# Nanobody mutations against a DUF2237 domain-containing protein

The landmark of this site is a loop valine on the target, a DUF2237 domain-containing protein. CDR1, CDR2 and CDR3 of the starting nanobody all converge on it.

Target sequence: MPTPKRSNAKNVLGSDLAVCSMEPMTGFYRDGCCNTGGQDVGLHVVCAEMTADFLEFSRARGNDLSTPMPMYEFPGLKPGDRWCLCAARWKEAYDAGMAPKVHLEATHISALEFASLEELQEFATESN

Starting nanobody: EVQLVESGGGLVQPGGSLTLSCAASGFTFSYWIMAWYRQAPGKKRELVAGINGGGRTYYMDSVKGRFTISRDNAKNSVYLQMNSLRAEDTAVYYCARIQREFRLFDAEFASWGQGTLVTVSS

Predicted starting complex, target first:
């Protein structure tokens, strides 16, 4: 199965997928975009802005995002960093009242497999 | 506590079929990627297939077209339908829950069941 072309990728608003973060370099393909493909079973597609509360919540639920893992090109995240989170992990946080803010234009449309547009919009960051 | 219990292994002839099952408990199943791994005698444990909570799947090339992973979130269960079995499919098969936001291939961060033996022998 071919991987999605990045130039054809759409965000949850139906427009072209924007860059999430180049520093830290995020995305399943480590190209700054929350794009996805056949090997990305985790759907690393929600461009989220980290908070201290979310990072601790995530650690407590077995998903430590703070510790660097260089062998996996994972830099360790700090409050304020943007990162392409697994859609199910964002949804878990949302259901627990701990969801971080999201950048909708940088969130791939496949995030809708786990969260509704309304849920994501509730946590949208300020545009512009 | 996380528990994963595999079943369905056995002895089968080449070209035969088996269905493996894994019953999961101790966590909210639908949020988690589930996978099947296998370990042949003298070999490292290797990924077979994975599935996310929404039903997206990935298969290693060696099993693609022959094996099907599926899940039933209401029953907290994941399945592996194995068709057209070959001698090289002989292994202990393990159900796994993938714990981190890492790639599916990172077995170091999985929770494991006890395994179920599949023997393909003529």
């Amino acid at each position: 199965m071919p991987t999605p072309k990045r130039s054809n990728a759409k965000n949850v608003l139906g427009s072209d997928l924007a860059v999430c973060s180049m520093e830290p370099m995020t995305g399943f393909y480590r190209d700054g975009c929350c794009n996805t493909g056949g090997q990305d079973v985790g759907l690393h597609v929600v461009c989220a802005e980290m908070t201290a509360d979310f990072l601790e919540f995530s650690r407590a639920r077995g998903n430590d995002l703070s510790t660097p893992m260089p062998m996996y090109e994972f830099p360790g995240l700090k409050p304020g960093d943007r990162w392409c989170l697994c859609a199910a992990r964002w949804k878990e946080a949302y259901d627990a009242g701990m969801a971080p803010k999201v950048h909708l234009e940088a969130t791939h449309i496949s995030a809708l497999e786990f969260a509704s547009l309304e849920e994501l919009q509730e946590f949208a960051t300020e545009s512009n | 506590e996380v528990q994963l219990v595999e079943s369905g292994g056995g002895l089968v002839q080449p070209g035969g079929s088996l269905t493996l099952s894994c019953a999961a408990s101790g966590f909210t199943f639908s949020y988690w990627i589930m996978a099947w791994y296998r370990q042949a005698p003298g070999k490292k444990r290797e990924l077979v297939a994975g599935i996310n909570g929404g039903g997206r799947t990935y298969y290693m090339d060696s099993v693609k077209g022959r094996f099907t992973i599926s899940r039933d979130n209401a029953k907290n269960s994941v399945y592996l339908q194995m068709n057209s079995l070959r001698a090289e499919d002989t292994a202990v098969y393990y159900c796994a829950r993938i714990q981190r936001e890492f790639r599916l291939f990172d077995a170091e961060f999985a929770s494991w069941g006890q395994g179920t033996l599949v023997t393909v022998s003529s």

Every structure and binding verdict here is computed from a predicted interface, not measured. Numbering runs sequentially along each chain, without an antibody scheme. Each step mutates the reference, meaning the best binder so far.

## Step 1: Asn52 to Asp, Asp106 to Gly

Binder Asn52 in CDR2 hydrogen-bonds to the target's Val41 backbone and touches Val41 and Phe114, while Asp106 in CDR3 rests on target Tyr72. Introducing these mutations sharply lowers predicted affinity. No reliable pose emerges. Asp may fail to replace the amide as a hydrogen-bond donor, but neither mutation is tested alone.

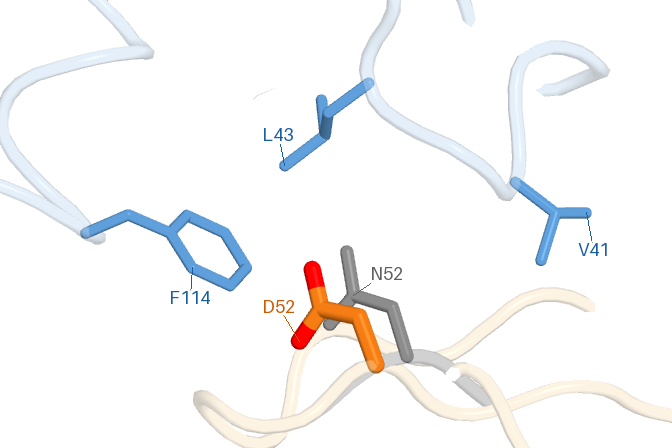
Asn52 to Asp, with the old side chain gray, the new one orange, and target Val41, Leu43 and Phe114 blue. Dashes in these pictures mark polar contacts in a single prediction; only those that persist from model to model count as bonds in the text.

## Step 2: Arg56 to Gly

Arg56 in CDR2 lies against target Leu43 and forms a salt bridge with Glu113. In the Gly variant, the binder's predicted hold is much weaker. Its placement is uncertain, plausibly because glycine supplies neither the charge nor the aliphatic stem.

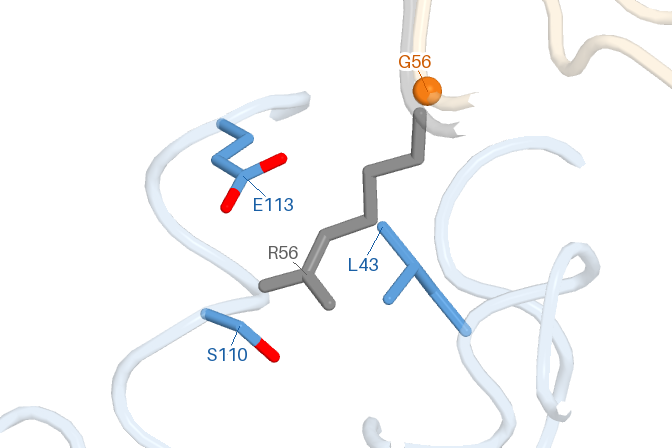
Arg56 to Gly beside target Leu43, Ser110 and Glu113.

## Step 3: Gly50 to Arg, Asn52 to Ile

Gly50 in CDR2 just grazes target Val41, whose backbone bonds to binder Asn52. The computed effect of this pair is strongly detrimental. No dependable pose results. Arg may crowd the valine, and the Ile side chain cannot hydrogen-bond, so either could be responsible.

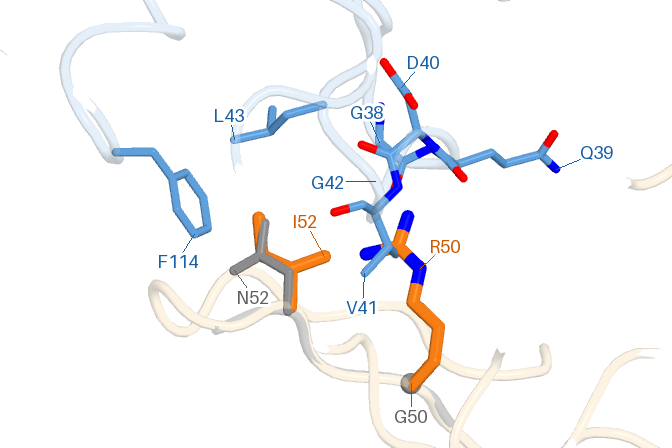
Gly50 to Arg and Asn52 to Ile, laid onto the reference pose near target Val41 and Phe114.

## Step 4: Tyr31 to Arg

Tyr31 in CDR1 leans on Glu92 and hydrogen-bonds to Asp95, both on a target helix. The predicted outcome is a greatly destabilized complex. The new contacts cannot be trusted, but the result suggests that the ring's fit matters more than offering these acids a positive charge.

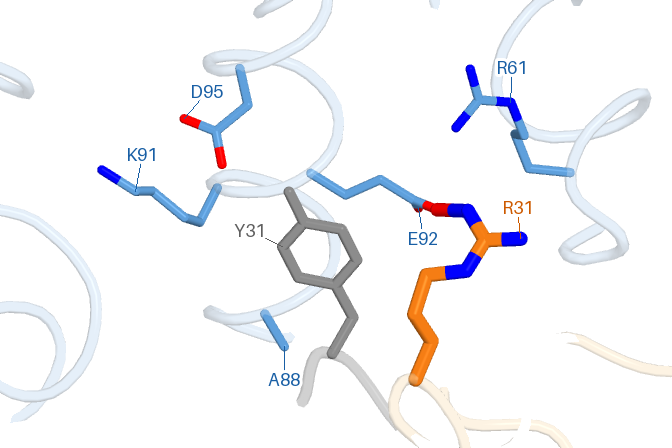
Tyr31 to Arg beside target Lys91, Glu92 and Asp95.

## Step 5: Arg56 to Ile, Tyr58 to Gln

Binder Arg56 pairs with target Glu113. Its CDR2 neighbor Tyr58 covers target Gly38, Gln39 and Val41, hydrogen-bonding to Gln39. With these mutations, the binder is expected to bind less strongly. The pose is unresolved, and losing either the salt bridge or the aromatic surface could explain the drop.

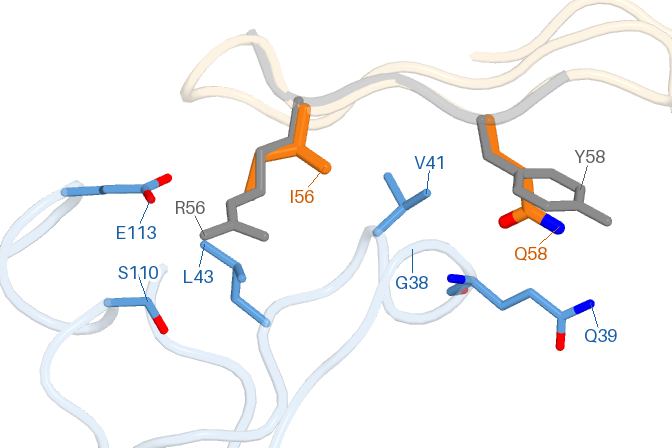
Arg56 to Ile and Tyr58 to Gln, laid onto the reference pose near target Gln39, Val41 and Glu113.

## Step 6: Arg103 to Tyr

Arg103 in CDR3 touches target Phe28, bonds to its backbone and forms a salt bridge with Glu73. Set against the reference, the Tyr variant is superior in predicted binding and is carried forward. The contacts do not explain why: Tyr103 finds no consistent partner, binder Tyr58 loses its hydrogen bond to target Gln39, and binder Glu101 leaves target Leu65.

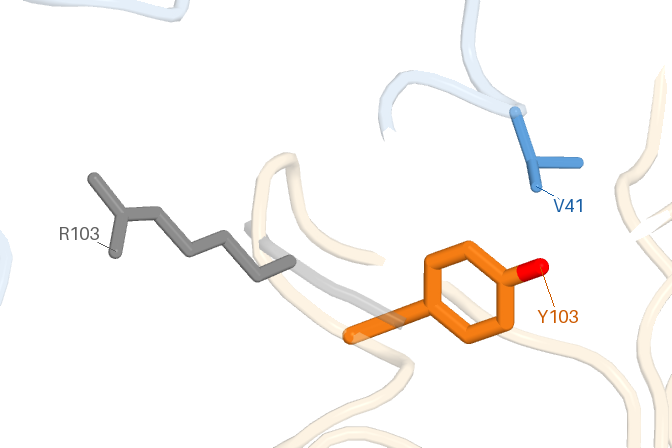
Arg103 to Tyr near target Val41, with the old binder laid onto the new pose.

## Step 7: Tyr31 to Lys

Binder Tyr31 now touches target Lys91 as well as Glu92, and still bonds to Asp95. Introducing Lys greatly decreases predicted affinity. As with Arg, there is no trustworthy pose, and a flexible cation seems a poor substitute for the phenol ring.

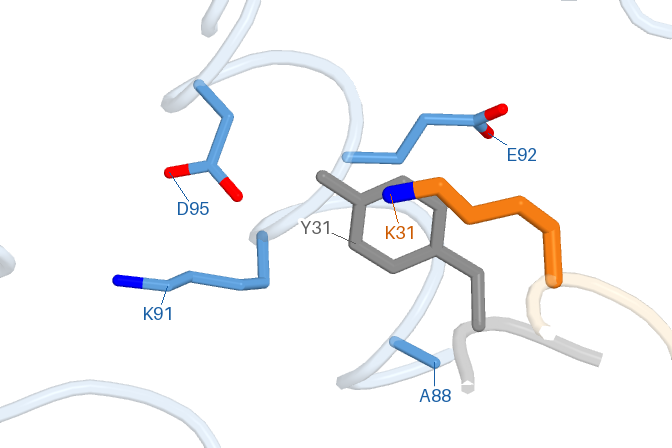
Tyr31 to Lys beside target Lys91, Glu92 and Asp95.

## Step 8: Tyr58 to Asn, Phe102 to Arg

Binder Tyr58 rests on target Gln39 and Val41, and Phe102 in CDR3 on target Tyr72. In this variant, the modelled hold is weaker. Asn58 bonds to Gln39 and keeps Val41, while Arg102 meets target Met69 and Phe74. Elsewhere CDR3 regains target Leu65 but loses contacts with Val41, His44 and Arg89. Removing the rings may unsettle the fit, though their shares cannot be separated.

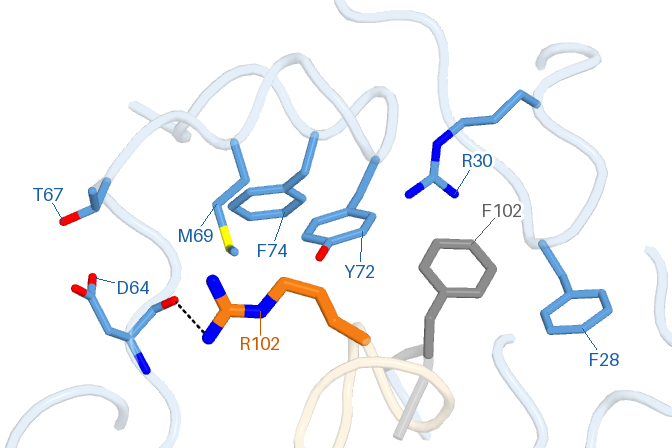
Phe102 to Arg among target Met69, Tyr72 and Phe74.

## Step 9: Gln99 to Asp, Tyr103 to Arg

Gln99 in CDR3 makes a backbone hydrogen bond to target Arg89, while binder Tyr103 has no stable partner. The predicted effect is favorable, and this variant becomes the reference. Asp99 keeps the backbone bond, and Arg103 now lies on target Tyr72. Binder Glu101 gains a salt bridge with Arg89 but loses its packing against target His44. Extra negative charge near Arg89 may help, although Asp99 is not tested alone.

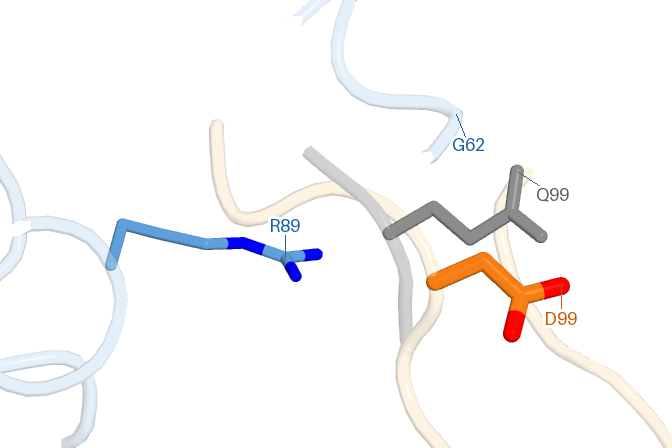
Gln99 to Asp near target Gly62 and Arg89.

## Step 10: Tyr31 to Arg, Arg103 to Tyr

Binder Tyr31 engages target Lys91, Glu92 and Asp95, and binder Arg103 touches target Tyr72. The computed outcome is a severely destabilized complex, without a credible pose. Position 31 is the likelier cause, since Arg there was costly alone, whereas Tyr103 helped in an earlier background.

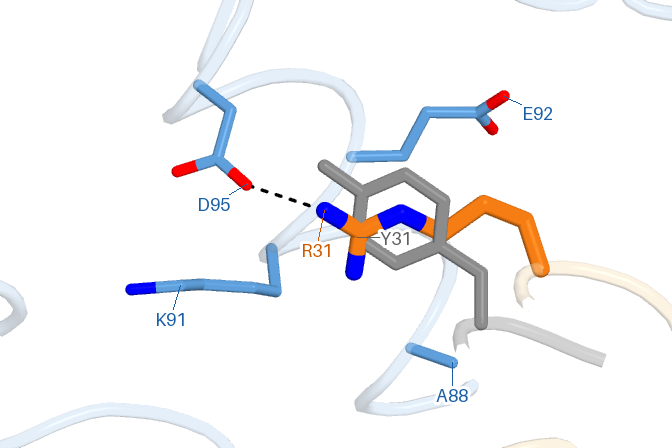
Tyr31 to Arg near target Ala88, Lys91, Glu92 and Asp95.

## Step 11: Arg100 to Asn, Phe105 to Asn

In CDR3, Arg100 hydrogen-bonds to the target's Asp64 backbone, and Phe105 makes no lasting contact. Mutated this way, the binder is predicted to bind far less strongly. Asn100 instead makes a backbone bond to target His44 and touches Cys86, while Asn105 stays unengaged. The new partners suggest a shifted loop, which either mutation could cause.

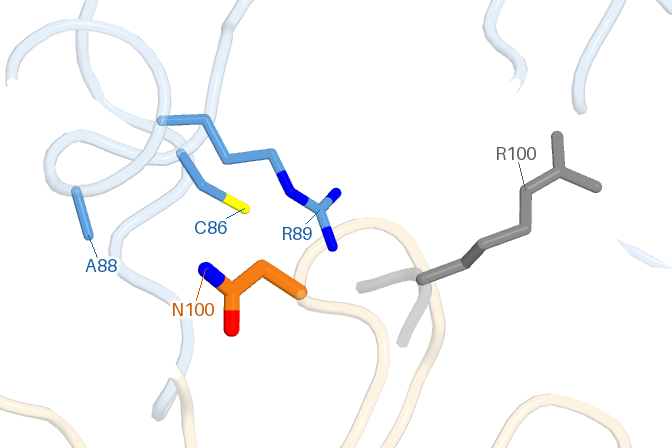
Arg100 to Asn near target Cys86, Ala88 and Arg89, with the old binder laid onto the new pose.

## Step 12: Gly54 to Asp, Arg100 to Gln

Gly54 in CDR2 only brushes target Phe114, and binder Arg100 bonds to target Asp64. Against the reference, this variant's predicted binding is far inferior. Asp54 rests on Phe114, and Gln100 meets target His44 and Asn63. However, binder Asn52 loses Phe114, and binder Asp99 and Glu101 lose their backbone bonds to target Arg89 and His44. The new contacts appear to displace more useful ones.

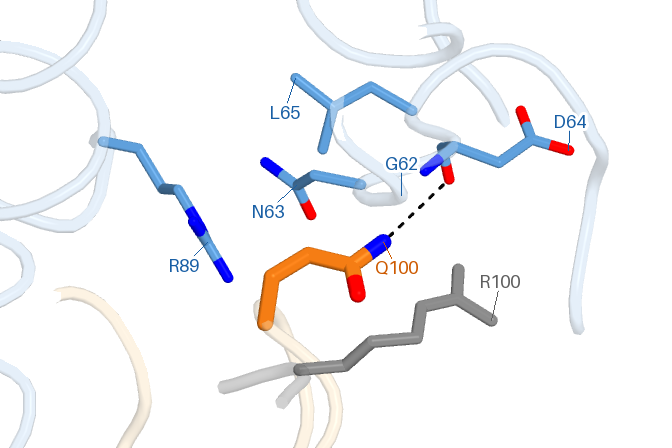
Arg100 to Gln near target Asn63, Asp64 and Arg89.

## Step 13: Arg56 to Thr, Arg100 to Tyr

Binder Arg56 engages target Leu43 and Glu113, and binder Arg100 the target's Asp64 backbone. Introducing Thr and Tyr cuts predicted affinity steeply and leaves the pose undetermined. Step 2 suggests that losing Arg56 could suffice, so the cost of Tyr100 is unclear.

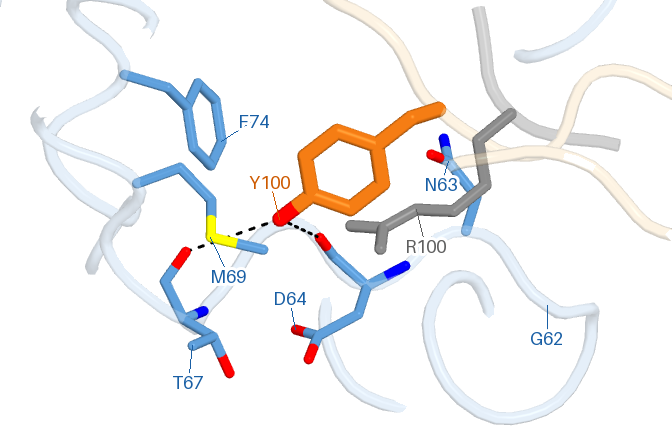
Arg100 to Tyr near target Asn63, Asp64 and Thr67.

## Step 14: Asp99 to Lys

Binder Asp99 holds target Arg89 through a backbone bond. In the Lys variant, the modelled grip is much weaker. Lys99 merely skims target Gly62, Asn63 and Asp64. Despite some new contacts elsewhere, binder Glu101 loses both its Arg89 salt bridge and its bond to target His44. Repulsion from Arg89 would fit, since both Gln and Asp keep the backbone bond.

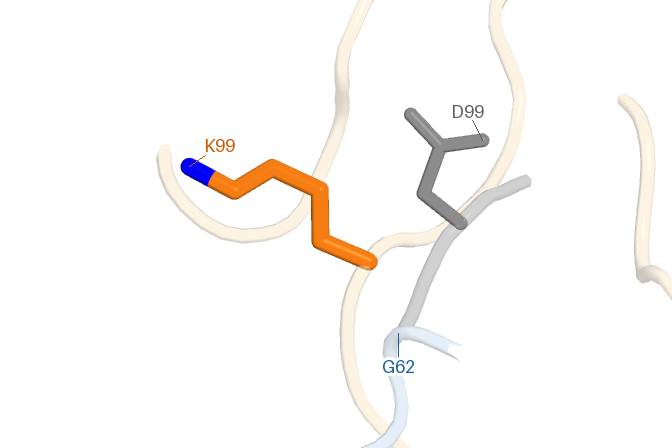
Asp99 to Lys near target Gly62.

## Step 15: Phe102 to Ile, Arg103 to Phe

Binder Phe102 sits against target Met69, Tyr72 and Phe74, and binder Arg103 also touches Tyr72. The computed effect is favorable, making this the reference. Ile102 reaches target Phe74 and Trp83, Phe103 takes over the patch formerly held by Phe102, and binder Leu104 gains target Phe28. Together, the mutations probably cover this hydrophobic surface more fully.

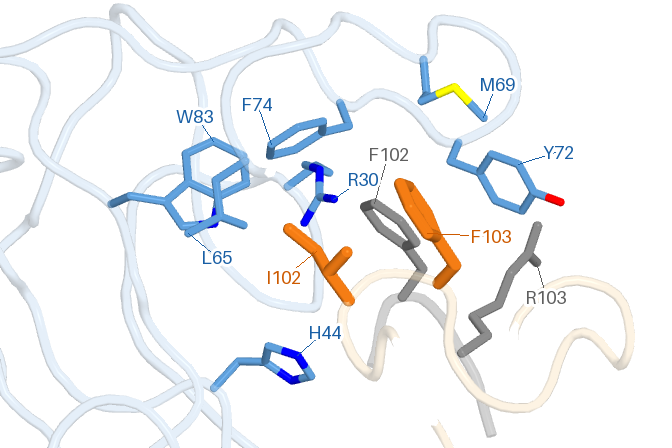
Phe102 to Ile and Arg103 to Phe among target Met69, Tyr72, Phe74 and Trp83.

## Step 16: Glu101 to Phe

Binder Glu101 makes a backbone bond to target His44, touches Cys86 and Arg89, and forms a salt bridge with the latter. The predicted outcome is a much less stable complex. Phe101 keeps the backbone bond and packing but cannot pair with the charge, which is the likely cost. Binder Tyr31 and Ile102 also lose target Lys91 and Trp83, respectively.

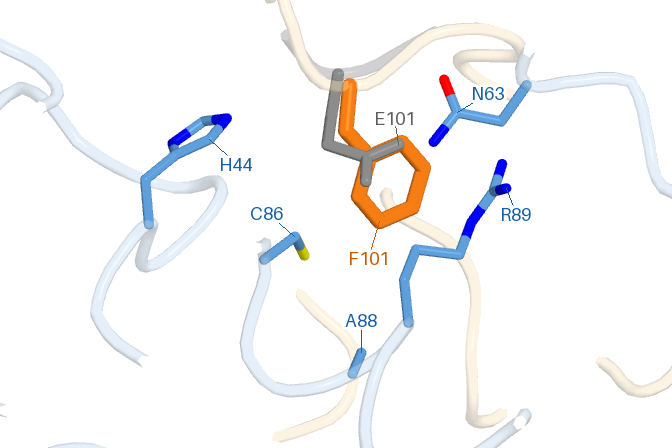
Glu101 to Phe beside target His44, Cys86 and Arg89.

## The resulting design

The best design comes from step 15 and is predicted to bind far better than the start. Its net mutations are Gln99 to Asp, Phe102 to Ile and Arg103 to Phe, and its interface is modelled with confidence.

Final nanobody: EVQLVESGGGLVQPGGSLTLSCAASGFTFSYWIMAWYRQAPGKKRELVAGINGGGRTYYMDSVKGRFTISRDNAKNSVYLQMNSLRAEDTAVYYCARIDREIFLFDAEFASWGQGTLVTVSS

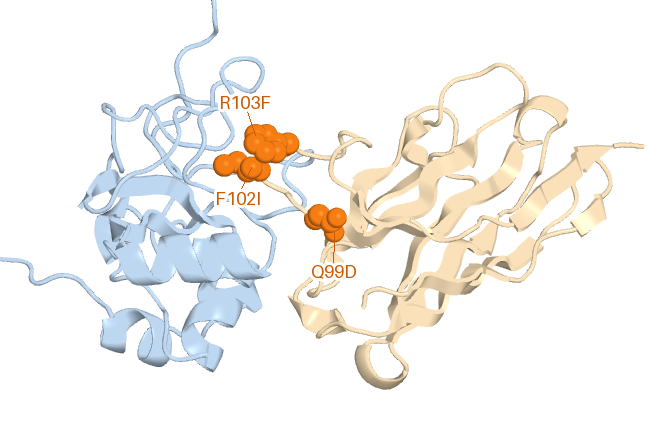
The final complex, with the target pale blue, the binder pale orange and the side chains that differ from the start as orange spheres.

## What this target wants

The clearest predicted preferences come from single mutations: tyrosine at binder position 31 against target Glu92 and Asp95, arginine at 56 for target Glu113, and glutamate at 101 for target Arg89.

On the less direct evidence of paired mutations, the predictions favor Asp99 near target Arg89, Arg100 reaching the target's Asp64 backbone, and hydrophobic Ile102 and Phe103 over target Met69, Tyr72, Phe74 and Trp83. Around target Val41, they favor keeping the binder's small Gly50, amide-bearing Asn52 and aromatic Tyr58.

The predictions argue against a positive charge at binder positions 31 or 99, against giving up the salt bridges at 56 and 101, and against new contacts that come at the expense of CDR3's existing backbone hydrogen bonds.